Q: The target is a DUF3889 domain-containing protein from Bacillaceae.

Target sequence: MKKLLLCLTLTFISFTNLAWFSPAHAVESREPAYAKWGKLAMQKTKEKYPKAAIYDYLHVKREQQGNMSKETFKLWLNENNQKFTVIVSIEFNTSSEAVSKISFKEE

Starting antibody Fv: VH: EVQLVESGAEVKKPGSSVKVSCKASGGSFSSLDSSWVRQAPGQGLEWMGRINRLLGTARYAQKFQGRVTITADESTSTAYMELSSLRSEDTAVYYCARENQESGNYYMGYWGQGTTVTVSS VL: QSALTQPASVSGSLGQSVTISCTGTSSDIGYYGKVSWYQQHPGKAPNLMIYDTNRASGVSNRFSGSKSGNTASLTISGLQAEDEADYYCSSVTSDLLLVFGGGTKLTVL

The two are predicted to dock like this:
């Protein structure tokens, strides 16, 4: 995908000298796309609710509009035997993955 | 290609414990949850529980709560399921799987070939 | 917790279509609206066929999933002998615990 685009612009001398990306990129392709954003959601939720334990999570959806993407998670929290849920939304630039907004909504 | 390789068959006595391993091979372990499903002879599939790879916490089906422990070792790409206080009705094939939860959809796309556990006196 | 209900068996003739149902309560199927389907041949591990309405990699387009209310359906068109197997649906409860249906034996006549 992206590695082939890079190679096509570089040389006409020998295809073997372009060196295809190693199988290491195949290892990365097995990771769910939401995992990176789920880690971020958990990290930011721990910062906002430092006394609560996160005991489960749900990837709700990923949305895209133009150059922006939004990942939405639901997290189950327990604070002093009181259980509640939080919706965490992460908005980011789709190609650069730069985060522009993280929002929380208790349910 | 990712393959899940389970430990060998076990014969156990009632009251003992069994620990089944599940190693991912053919690549590095992904962030997918590790789950366990069993099937008694002639019976259907029973989901036993999962360990959340991102949280490191486990959830168990109510039937197995208190008897099952699911763990993972990321350094060896291996998940484990331990079932204690074994009884004859625990005789089954135990499958490991990798469980995805994308967009509220829970599914298991990778399965081990199963470990037969026989509990007999 | 609620169980997912499947018929114990269904049958169909070669080349025909068959539909296998999976019915739960709104807390099981309707809560997140997602059901997955697995095929299991004797002596083999289950294989994922459908997750929600998507076919898993390598699954024939003869298999399709649909949902109406709290019932999900697996439809197999153009039945072939190798489709004879056990089929299980699964979903997640409101507590995020996974459940399987009881399984459906498909016989190809």
């Amino acid at each position: 995908m992206k590695k082939l685009l890079l190679c096509l612009t570089l040389t006409f001398i020998s295809f073997t000298n372009l060196a295809w990306f190693s199988p290491a990129h195949a290892v990365e392709s097995r990771e769910p796309a939401y995992a990176k954003w789920g880690k971020l959601a958990m990290q930011k939720t721990k910062e906002k609710y430092p006394k609560a334990a996160i005991y489960d999570y749900l990837h709700v959806k990923r949305e895209q509009q133009g150059n922006m993407s939004k990942e939405t998670f639901k997290l189950w929290l327990n604070e002093n035997n009181q259980k509640f849920t939080v919706i965490v939304s992460i908005e980011f630039n789709t190609s650069s993955e730069a985060v522009s907004k993280i929002s929380f909504k208790e349910e | 290609e990712v393959q899940l390789v389970e430990s060998g068959a076990e014969v156990k006595k009632p009251g003992s414990s069994v620990k089944v391993s599940c190693k991912a091979s053919g690549g590095s372990f992904s962030s997918l949850d590790s789950s366990w499903v069993r099937q008694a002879p002639g019976q259907g599939l029973e989901w036993m529980g999962r360990i959340n790879r991102l949280l490191g916490t486990a959830r168990y089906a109510q039937k197995f709560q208190g008897r099952v422990t699911i763990t993972a070792d990321e350094s060896t790409s291996t998940a484990y399921m331990e079932l204690s206080s074994l009884r004859s009705e625990d005789t089954a094939v135990y499958y490991c799987a990798r469980e995805n939860q994308e967009s509220g959809n829970y599914y298991m796309g990778y399965w081990g070939q199963g470990t037969t556990v026989t509990v007999s006196s | 917790q609620s169980a997912l209900t499947q018929p114990a068996s269904v049958s169909g003739s070669l080349g025909q279509s068959v539909t296998i149902s999976c019915t739960g309560t709104s807390s099981d199927i309707g809560y997140y609206g997602k059901v997955s389907w697995y095929q299991q041949h004797p002596g083999k591990a289950p294989n994922l066929m459908i997750y929600d309405t998507n076919r898993a990699s390598g699954v024939s387009n003869r298999f399709s999933g649909s949902k109406s209310g709290n019932t999900a359906s697996l439809t197999i068109s153009g039945l072939q002998a190798e489709d004879e197997a056990d089929y299980y649906c699964s979903s997640v409860t409101s507590d995020l615990l996974l459940v399987f249906g009881g399984g459906t034996k498909l016989t190809v006549l």

A: All structures and binding changes here are computed predictions, not laboratory measurements.

Q: Numbering each chain sequentially, the first candidate combines heavy Gly26Glu and Gln101Trp. Gly26 grazes target Arg30, while Gln101 rests against target Tyr57 and hydrogen-bonds through its backbone to target Tyr34. What happens?

A: Computed binding goes down sharply, so the starting design remains the incumbent. No reliable pose emerges, and neither swap can be blamed individually.

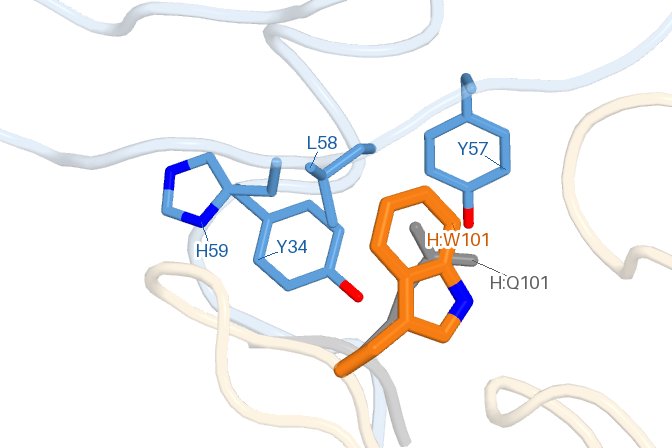
Heavy Gln101Trp near target Tyr34, Tyr57 and His59, with the old side chain gray, the new orange and target residues blue. Each close-up shows one of several predicted models, with close polar atoms joined by dashes; only those that persist from model to model count as bonds in the text.

Q: What about heavy Leu54Trp with Ser103His? Leu54 lies against target Ala35, Lys39, Met42 and Tyr57, and Ser103's backbone hydrogen-bonds to target His59.

A: The pair ranks lower. The pose moves and tryptophan adds target Tyr34, but histidine touches target His59 without those bonds. Either the bulk or the lost bonding could be responsible.

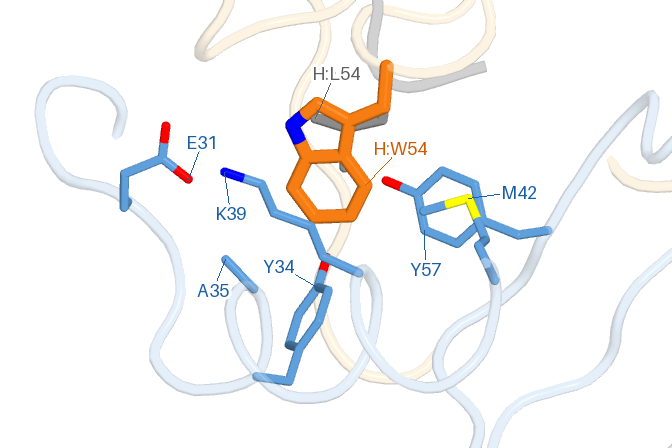
Heavy Leu54Trp near target Tyr34, Met42 and Tyr57, with the old binder overlaid on the new pose.

Q: Heavy Leu32, in CDR-H1, touches target Pro32. How does Leu32Tyr fare?

A: It is predicted to be harmless, but is not kept. In a shifted pose, tyrosine retains that contact and hydrogen-bonds to target Arg30's backbone, perhaps only replacing a bond to water.

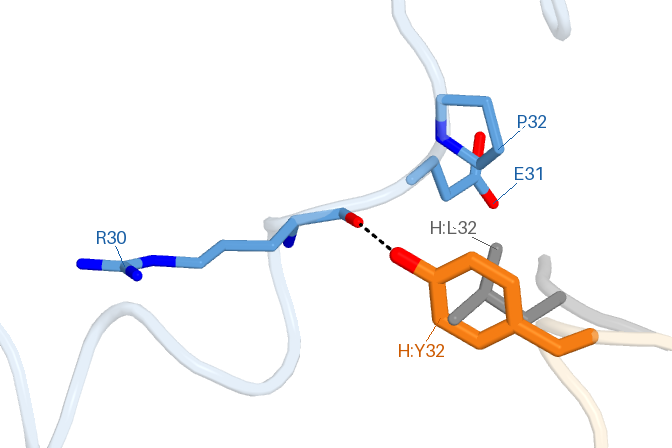
Heavy Leu32Tyr beside target Arg30, Glu31 and Pro32.

Q: Light Leu96, in CDR-L3, sits against target Asp56, Leu58 and Trp76. What does Leu96Asn do?

A: This candidate is predicted to bind more tightly and becomes the incumbent. Asparagine still touches target Asp56 and Trp76, and hydrogen-bonds to Asp56 and the Tyr57 backbone. As the pose adjusts, heavy Gln101 gains a bond to target His59's backbone and heavy Ser103 loses one. The amide probably satisfies polar groups that leucine can only cover.

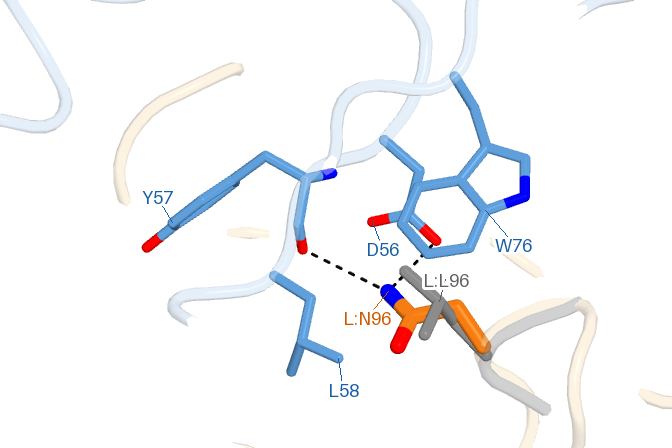
Light Leu96Asn near target Asp56, Tyr57 and Trp76, with the old binder overlaid on the new pose.

Q: Suppose light Tyr31Arg accompanies light Asn96Val. Tyr31 hydrogen-bonds to target Lys74, and Asn96 to target Asp56 and Tyr57.

A: Predicted binding is weaker. Arginine finds no lasting partner, and valine touches target Asp56 and Trp76 without hydrogen bonds. Those losses seem to outweigh new bonds from heavy Ser30 and Ser31 to target Glu31.

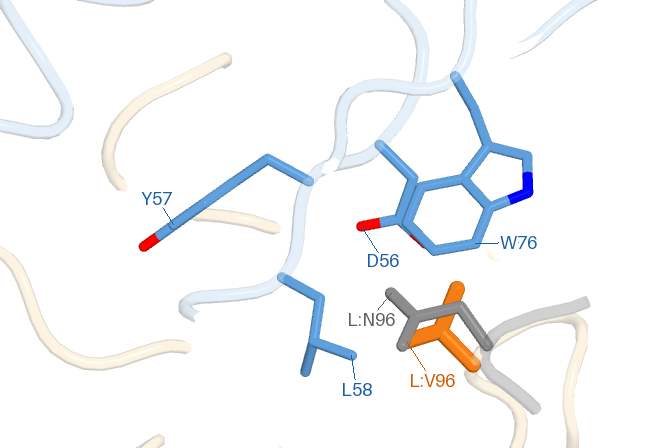
Light Asn96Val beside target Asp56, Tyr57 and Trp76.

Q: Heavy Ser103, in CDR-H3, now only brushes target His59 and Val60. What comes of Ser103Asp?

A: The ranking is essentially unchanged, and the incumbent stays. Aspartate bonds to target His59 through its backbone, so its charge may contribute little.

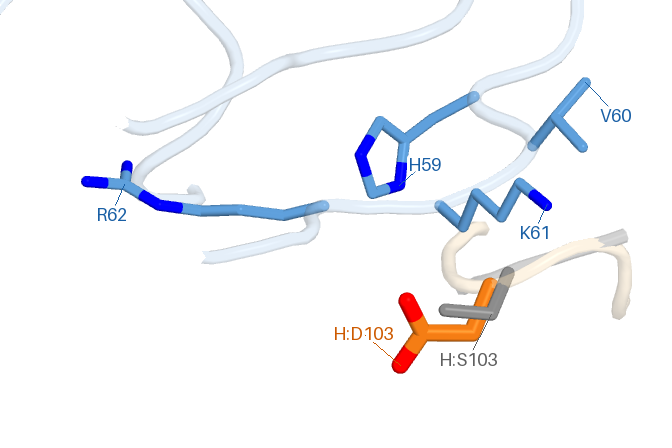
Heavy Ser103Asp near target His59, Val60, Lys61 and Arg62.

Q: And heavy Ser103Gly with light Asn96Leu? That changes the same loosely held serine and restores leucine where asparagine bonds to target Asp56 and Tyr57.

A: Together they are predicted to be harmful. Glycine makes a backbone bond with target His59 and leucine regains target Leu58, but the pose moves and asparagine's bonds disappear, a likely cost. Light Tyr31 and Asp95 also lose bonds to target Lys74 and Trp76, respectively.

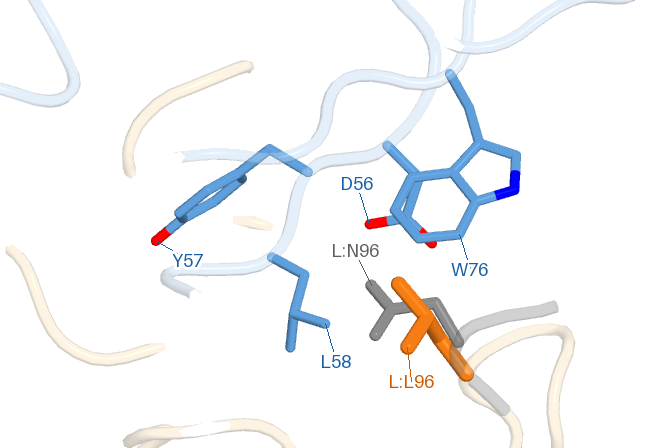
Light Asn96Leu beside target Asp56, Leu58 and Trp76.

Q: How about heavy Ser103Tyr with light Tyr32Gln? The serine skims target His59 and Val60, and light Tyr32 leans on target Leu58.

A: Computed binding holds about level, and neither is kept. The new tyrosine meets target His59 and Lys61, with a backbone bond to His59, while glutamine scarcely reaches target Leu58. A gain and a loss may cancel.

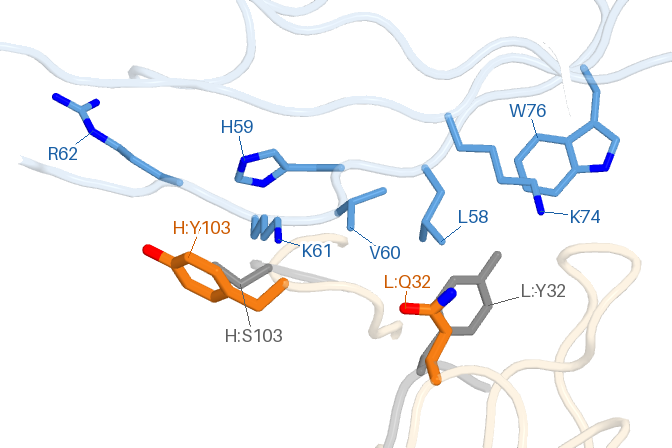
Heavy Ser103Tyr and light Tyr32Gln near target Leu58, His59 and Lys61.

Q: Heavy Arg59 forms a salt bridge with target Asp56. Heavy Gln101 bonds to target Tyr34 and His59 and touches Tyr57 and Leu58. What do Arg59Thr and Gln101Val do together?

A: The candidate is predicted to bind more weakly. In an altered pose, threonine hydrogen-bonds to target Asp56, while valine lies against target Tyr34, Tyr57 and Leu58. Losing the charge pair, glutamine's bonds or both plausibly explains it.

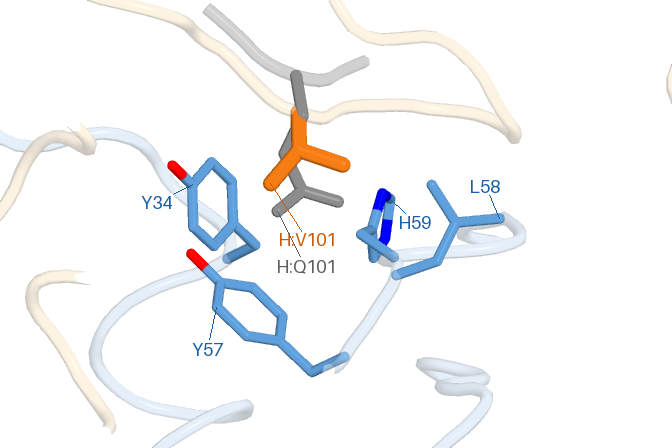
Heavy Gln101Val among target Tyr34, Tyr57, Leu58 and His59.

Q: Take heavy Ser103Ile with light Asn96Val, replacing the serine near target His59 and the asparagine bonded to target Asp56 and Tyr57.

A: Computed binding goes down. Isoleucine hardly meets target His59, and valine keeps only target Trp76. The pose shifts so that heavy Arg50 and Asn52 engage target Asp56, apparently without making up for the amide.

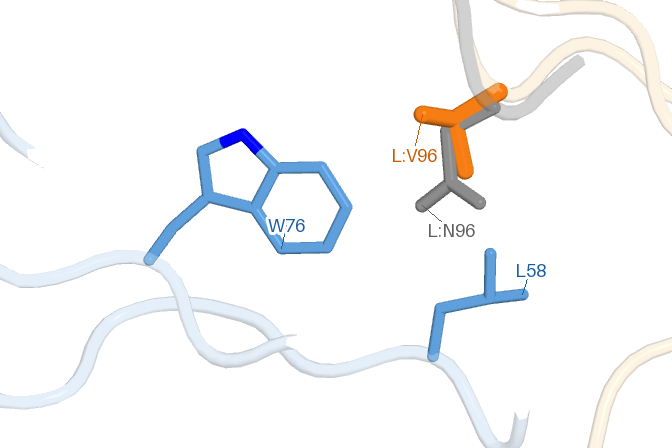
Light Asn96Val near target Leu58 and Trp76, with the old binder overlaid on the new pose.

Q: What if light Asn96Phe alone replaces that partner of target Asp56, Tyr57 and Trp76?

A: It ranks lower. The ring covers target Asp56, Leu58 and Trp76 but cannot make asparagine's hydrogen bonds. Although heavy Arg50 and Asn52 again reach target Asp56, this suggests the site prefers a polar partner to more hydrophobic surface.

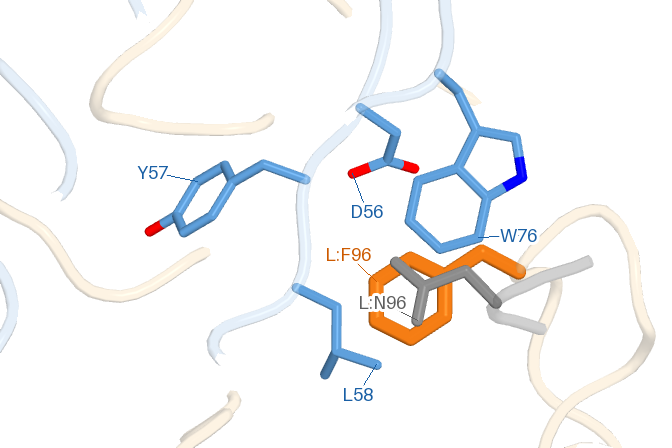
Light Asn96Phe beside target Asp56, Leu58 and Trp76.

Q: Heavy Leu54, in CDR-H2, currently contacts target Lys39, Met42 and Tyr57. How does Leu54Met compare?

A: Predicted binding is about the same, so leucine stays. Methionine touches the same residues, probably because it is similarly sized and hydrophobic.

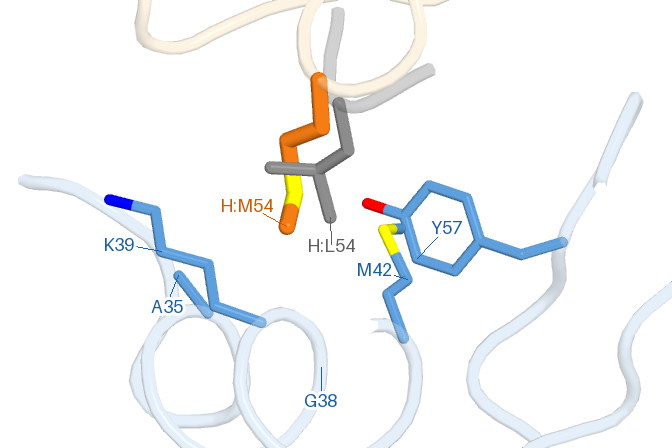
Heavy Leu54Met near target Lys39, Met42 and Tyr57, with the old binder overlaid on the new pose.

Q: Next come heavy Gly104Ser and light Lys34Arg. Gly104 pairs backbone to backbone with target His59 and Val60, while Lys34 has no persistent target contact.

A: The pair is predicted to be helpful, and both enter the incumbent. Serine keeps that pairing and adds a side-chain bond to target Val60's backbone; arginine makes no stable contact. Heavy Ser103 regains its backbone bond with target His59, while light Asp95 loses its bond to target Trp76. Better anchoring of CDR-H3 is plausible, but arginine could help indirectly.

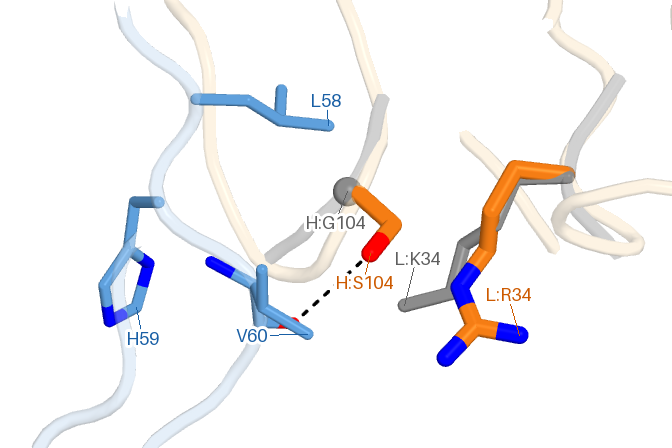
Heavy Gly104Ser and light Lys34Arg with target Leu58, His59 and Val60.

Q: What of heavy Phe29Tyr with Thr57Val? Phe29 grazes target Arg30, and Thr57 touches target Tyr55 and bonds to its backbone.

A: They rank about level with the incumbent, which stays. The pose moves, tyrosine lies along target Arg30, Glu31 and Pro32, and valine touches target Tyr55 without bonding. The added contact may offset hydrogen bonds lost there and at heavy Gln101.

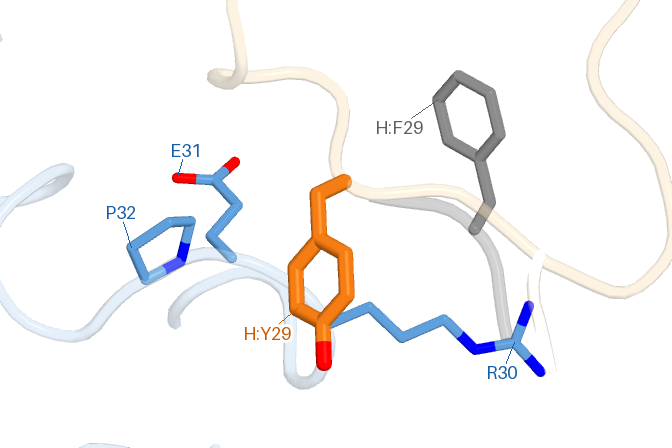
Heavy Phe29Tyr near target Arg30, Glu31 and Pro32, with the old binder overlaid on the new pose.

Q: And light Tyr32Phe with Asn96Ile? Tyr32 rests on target Leu58, and Asn96 still bonds to target Asp56 and Tyr57.

A: Predicted binding is much weaker. In a shifted pose, phenylalanine touches target Leu58 and Trp76, and isoleucine touches target Asp56 and Trp76. The missing amide is the likely cause, though the swaps are not separated.

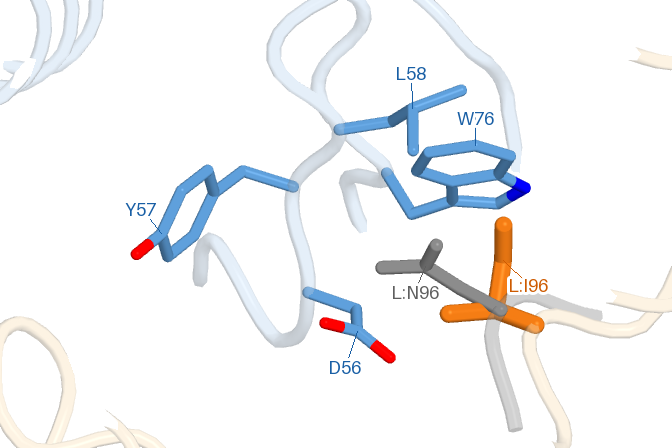
Light Asn96Ile beside target Asp56, Tyr57 and Trp76.

Q: Heavy Asn100 just brushes target Pro32 and Tyr34, and heavy Ser103's backbone bonds to target His59. What follows from Asn100Pro with Ser103Thr?

A: Computed binding goes up, making this the incumbent. Both new residues only graze the target around Pro32, so their own contacts do not explain it. The pose changes: heavy Arg50 forms a salt bridge with target Asp56, and heavy Leu54 and Glu99 engage target Tyr34, while heavy Gln101 loses bonds to target Tyr34 and Tyr57. Proline and threonine both restrict the backbone, so they may reshape CDR-H3.

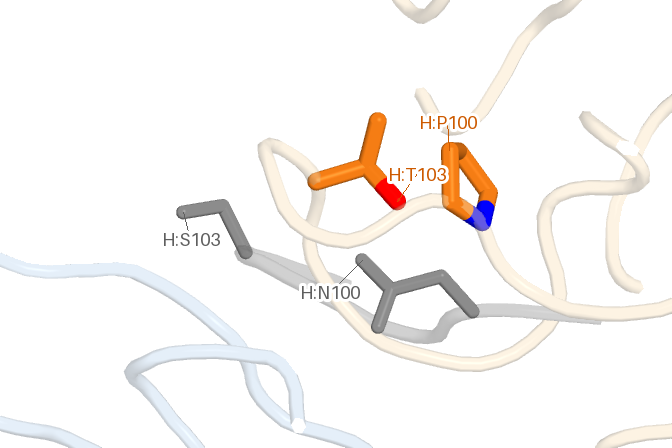
Heavy Asn100Pro and Ser103Thr, with the old binder overlaid on the new pose.

Q: Consider heavy Ser28Tyr with Leu54Phe. Ser28 skims target Ser29 and Arg30, while Leu54 nestles among target Tyr34, Ala35, Gly38, Lys39, Met42 and Tyr57.

A: This candidate ranks lower. Tyrosine settles against target Arg30, but phenylalanine loses target Tyr34 and Gly38, and hydrogen bonds to target Glu31 and Tyr57 vanish elsewhere. The ring may fit the helix less well, though either swap could be responsible.

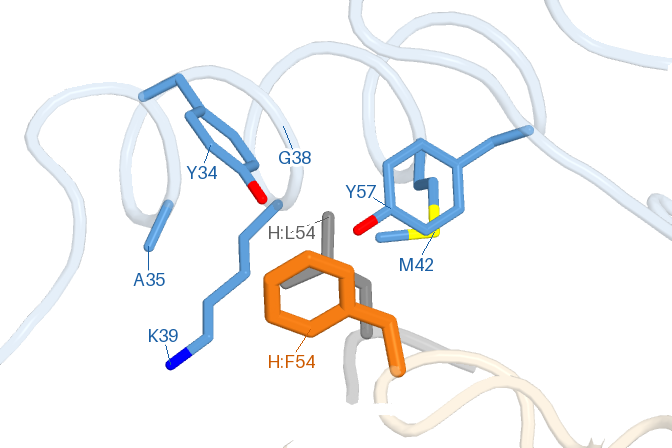
Heavy Leu54Phe near target Tyr34, Gly38, Met42 and Tyr57.

Q: What does light Asn96Val do by itself, where asparagine touches target Trp76 and bonds to target Asp56 and Tyr57?

A: It is predicted to bind far more weakly. Valine retains only target Trp76, and heavy-chain contacts rearrange. With no accompanying swap, this strongly suggests that asparagine's hydrogen bonds matter.

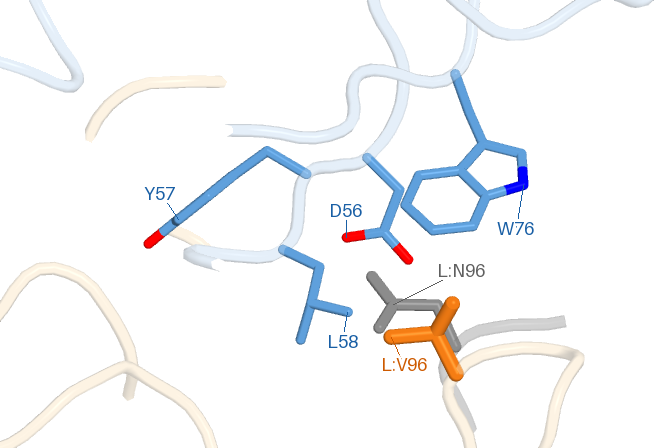
Light Asn96Val with target Asp56, Tyr57, Leu58 and Trp76.

Q: Which design comes out best overall?

A: The one carrying light Leu96Asn and Lys34Arg with heavy Asn100Pro, Ser103Thr and Gly104Ser. It ranks far higher than the start, and its interface is confidently predicted.

Final sequence: VH: EVQLVESGAEVKKPGSSVKVSCKASGGSFSSLDSSWVRQAPGQGLEWMGRINRLLGTARYAQKFQGRVTITADESTSTAYMELSSLRSEDTAVYYCAREPQETSNYYMGYWGQGTTVTVSS VL: QSALTQPASVSGSLGQSVTISCTGTSSDIGYYGRVSWYQQHPGKAPNLMIYDTNRASGVSNRFSGSKSGNTASLTISGLQAEDEADYYCSSVTSDNLLVFGGGTKLTVL

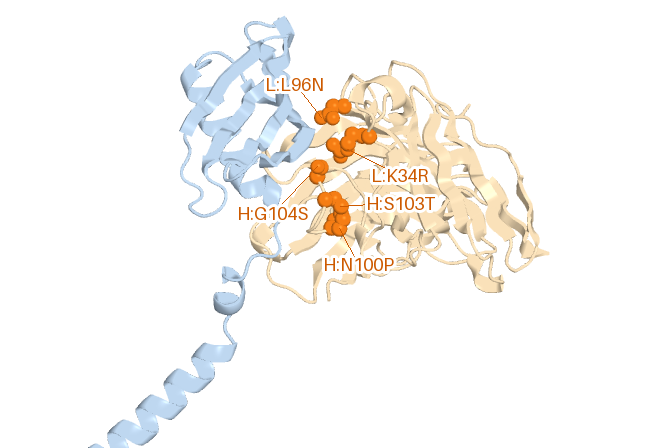
The final complex, with the target pale blue, the binder pale orange and side chains that differ from the start as orange spheres.

Q: What does this target want from a binder?

A: The predictions favor polar partners along the target strand from Tyr55 to His59. The clearest case is asparagine at light 96, bonding to target Asp56 and the Tyr57 backbone. Heavy Arg50 and Arg59 supply positive charge to target Asp56, and heavy Thr57, Ser104, Asn105 and Tyr106 add hydrogen bonds along the strand, though their separate contributions are unknown.

Around target Met42 and Tyr57, they favor medium-sized hydrophobic side chains: heavy Leu55, and leucine or methionine at heavy 54. Heavy Glu99 bonds to target Tyr34, and light Tyr32 covers target Leu58, Lys74 and Trp76. Heavy 103 appears fairly tolerant, and extra CDR-H1 contact near target Arg30 brings no evident gain.

They disfavor hydrophobic residues at light 96 most clearly. On the evidence of paired swaps only, they also argue against aromatic rings at heavy 54 and against giving up heavy Arg59 or Gln101.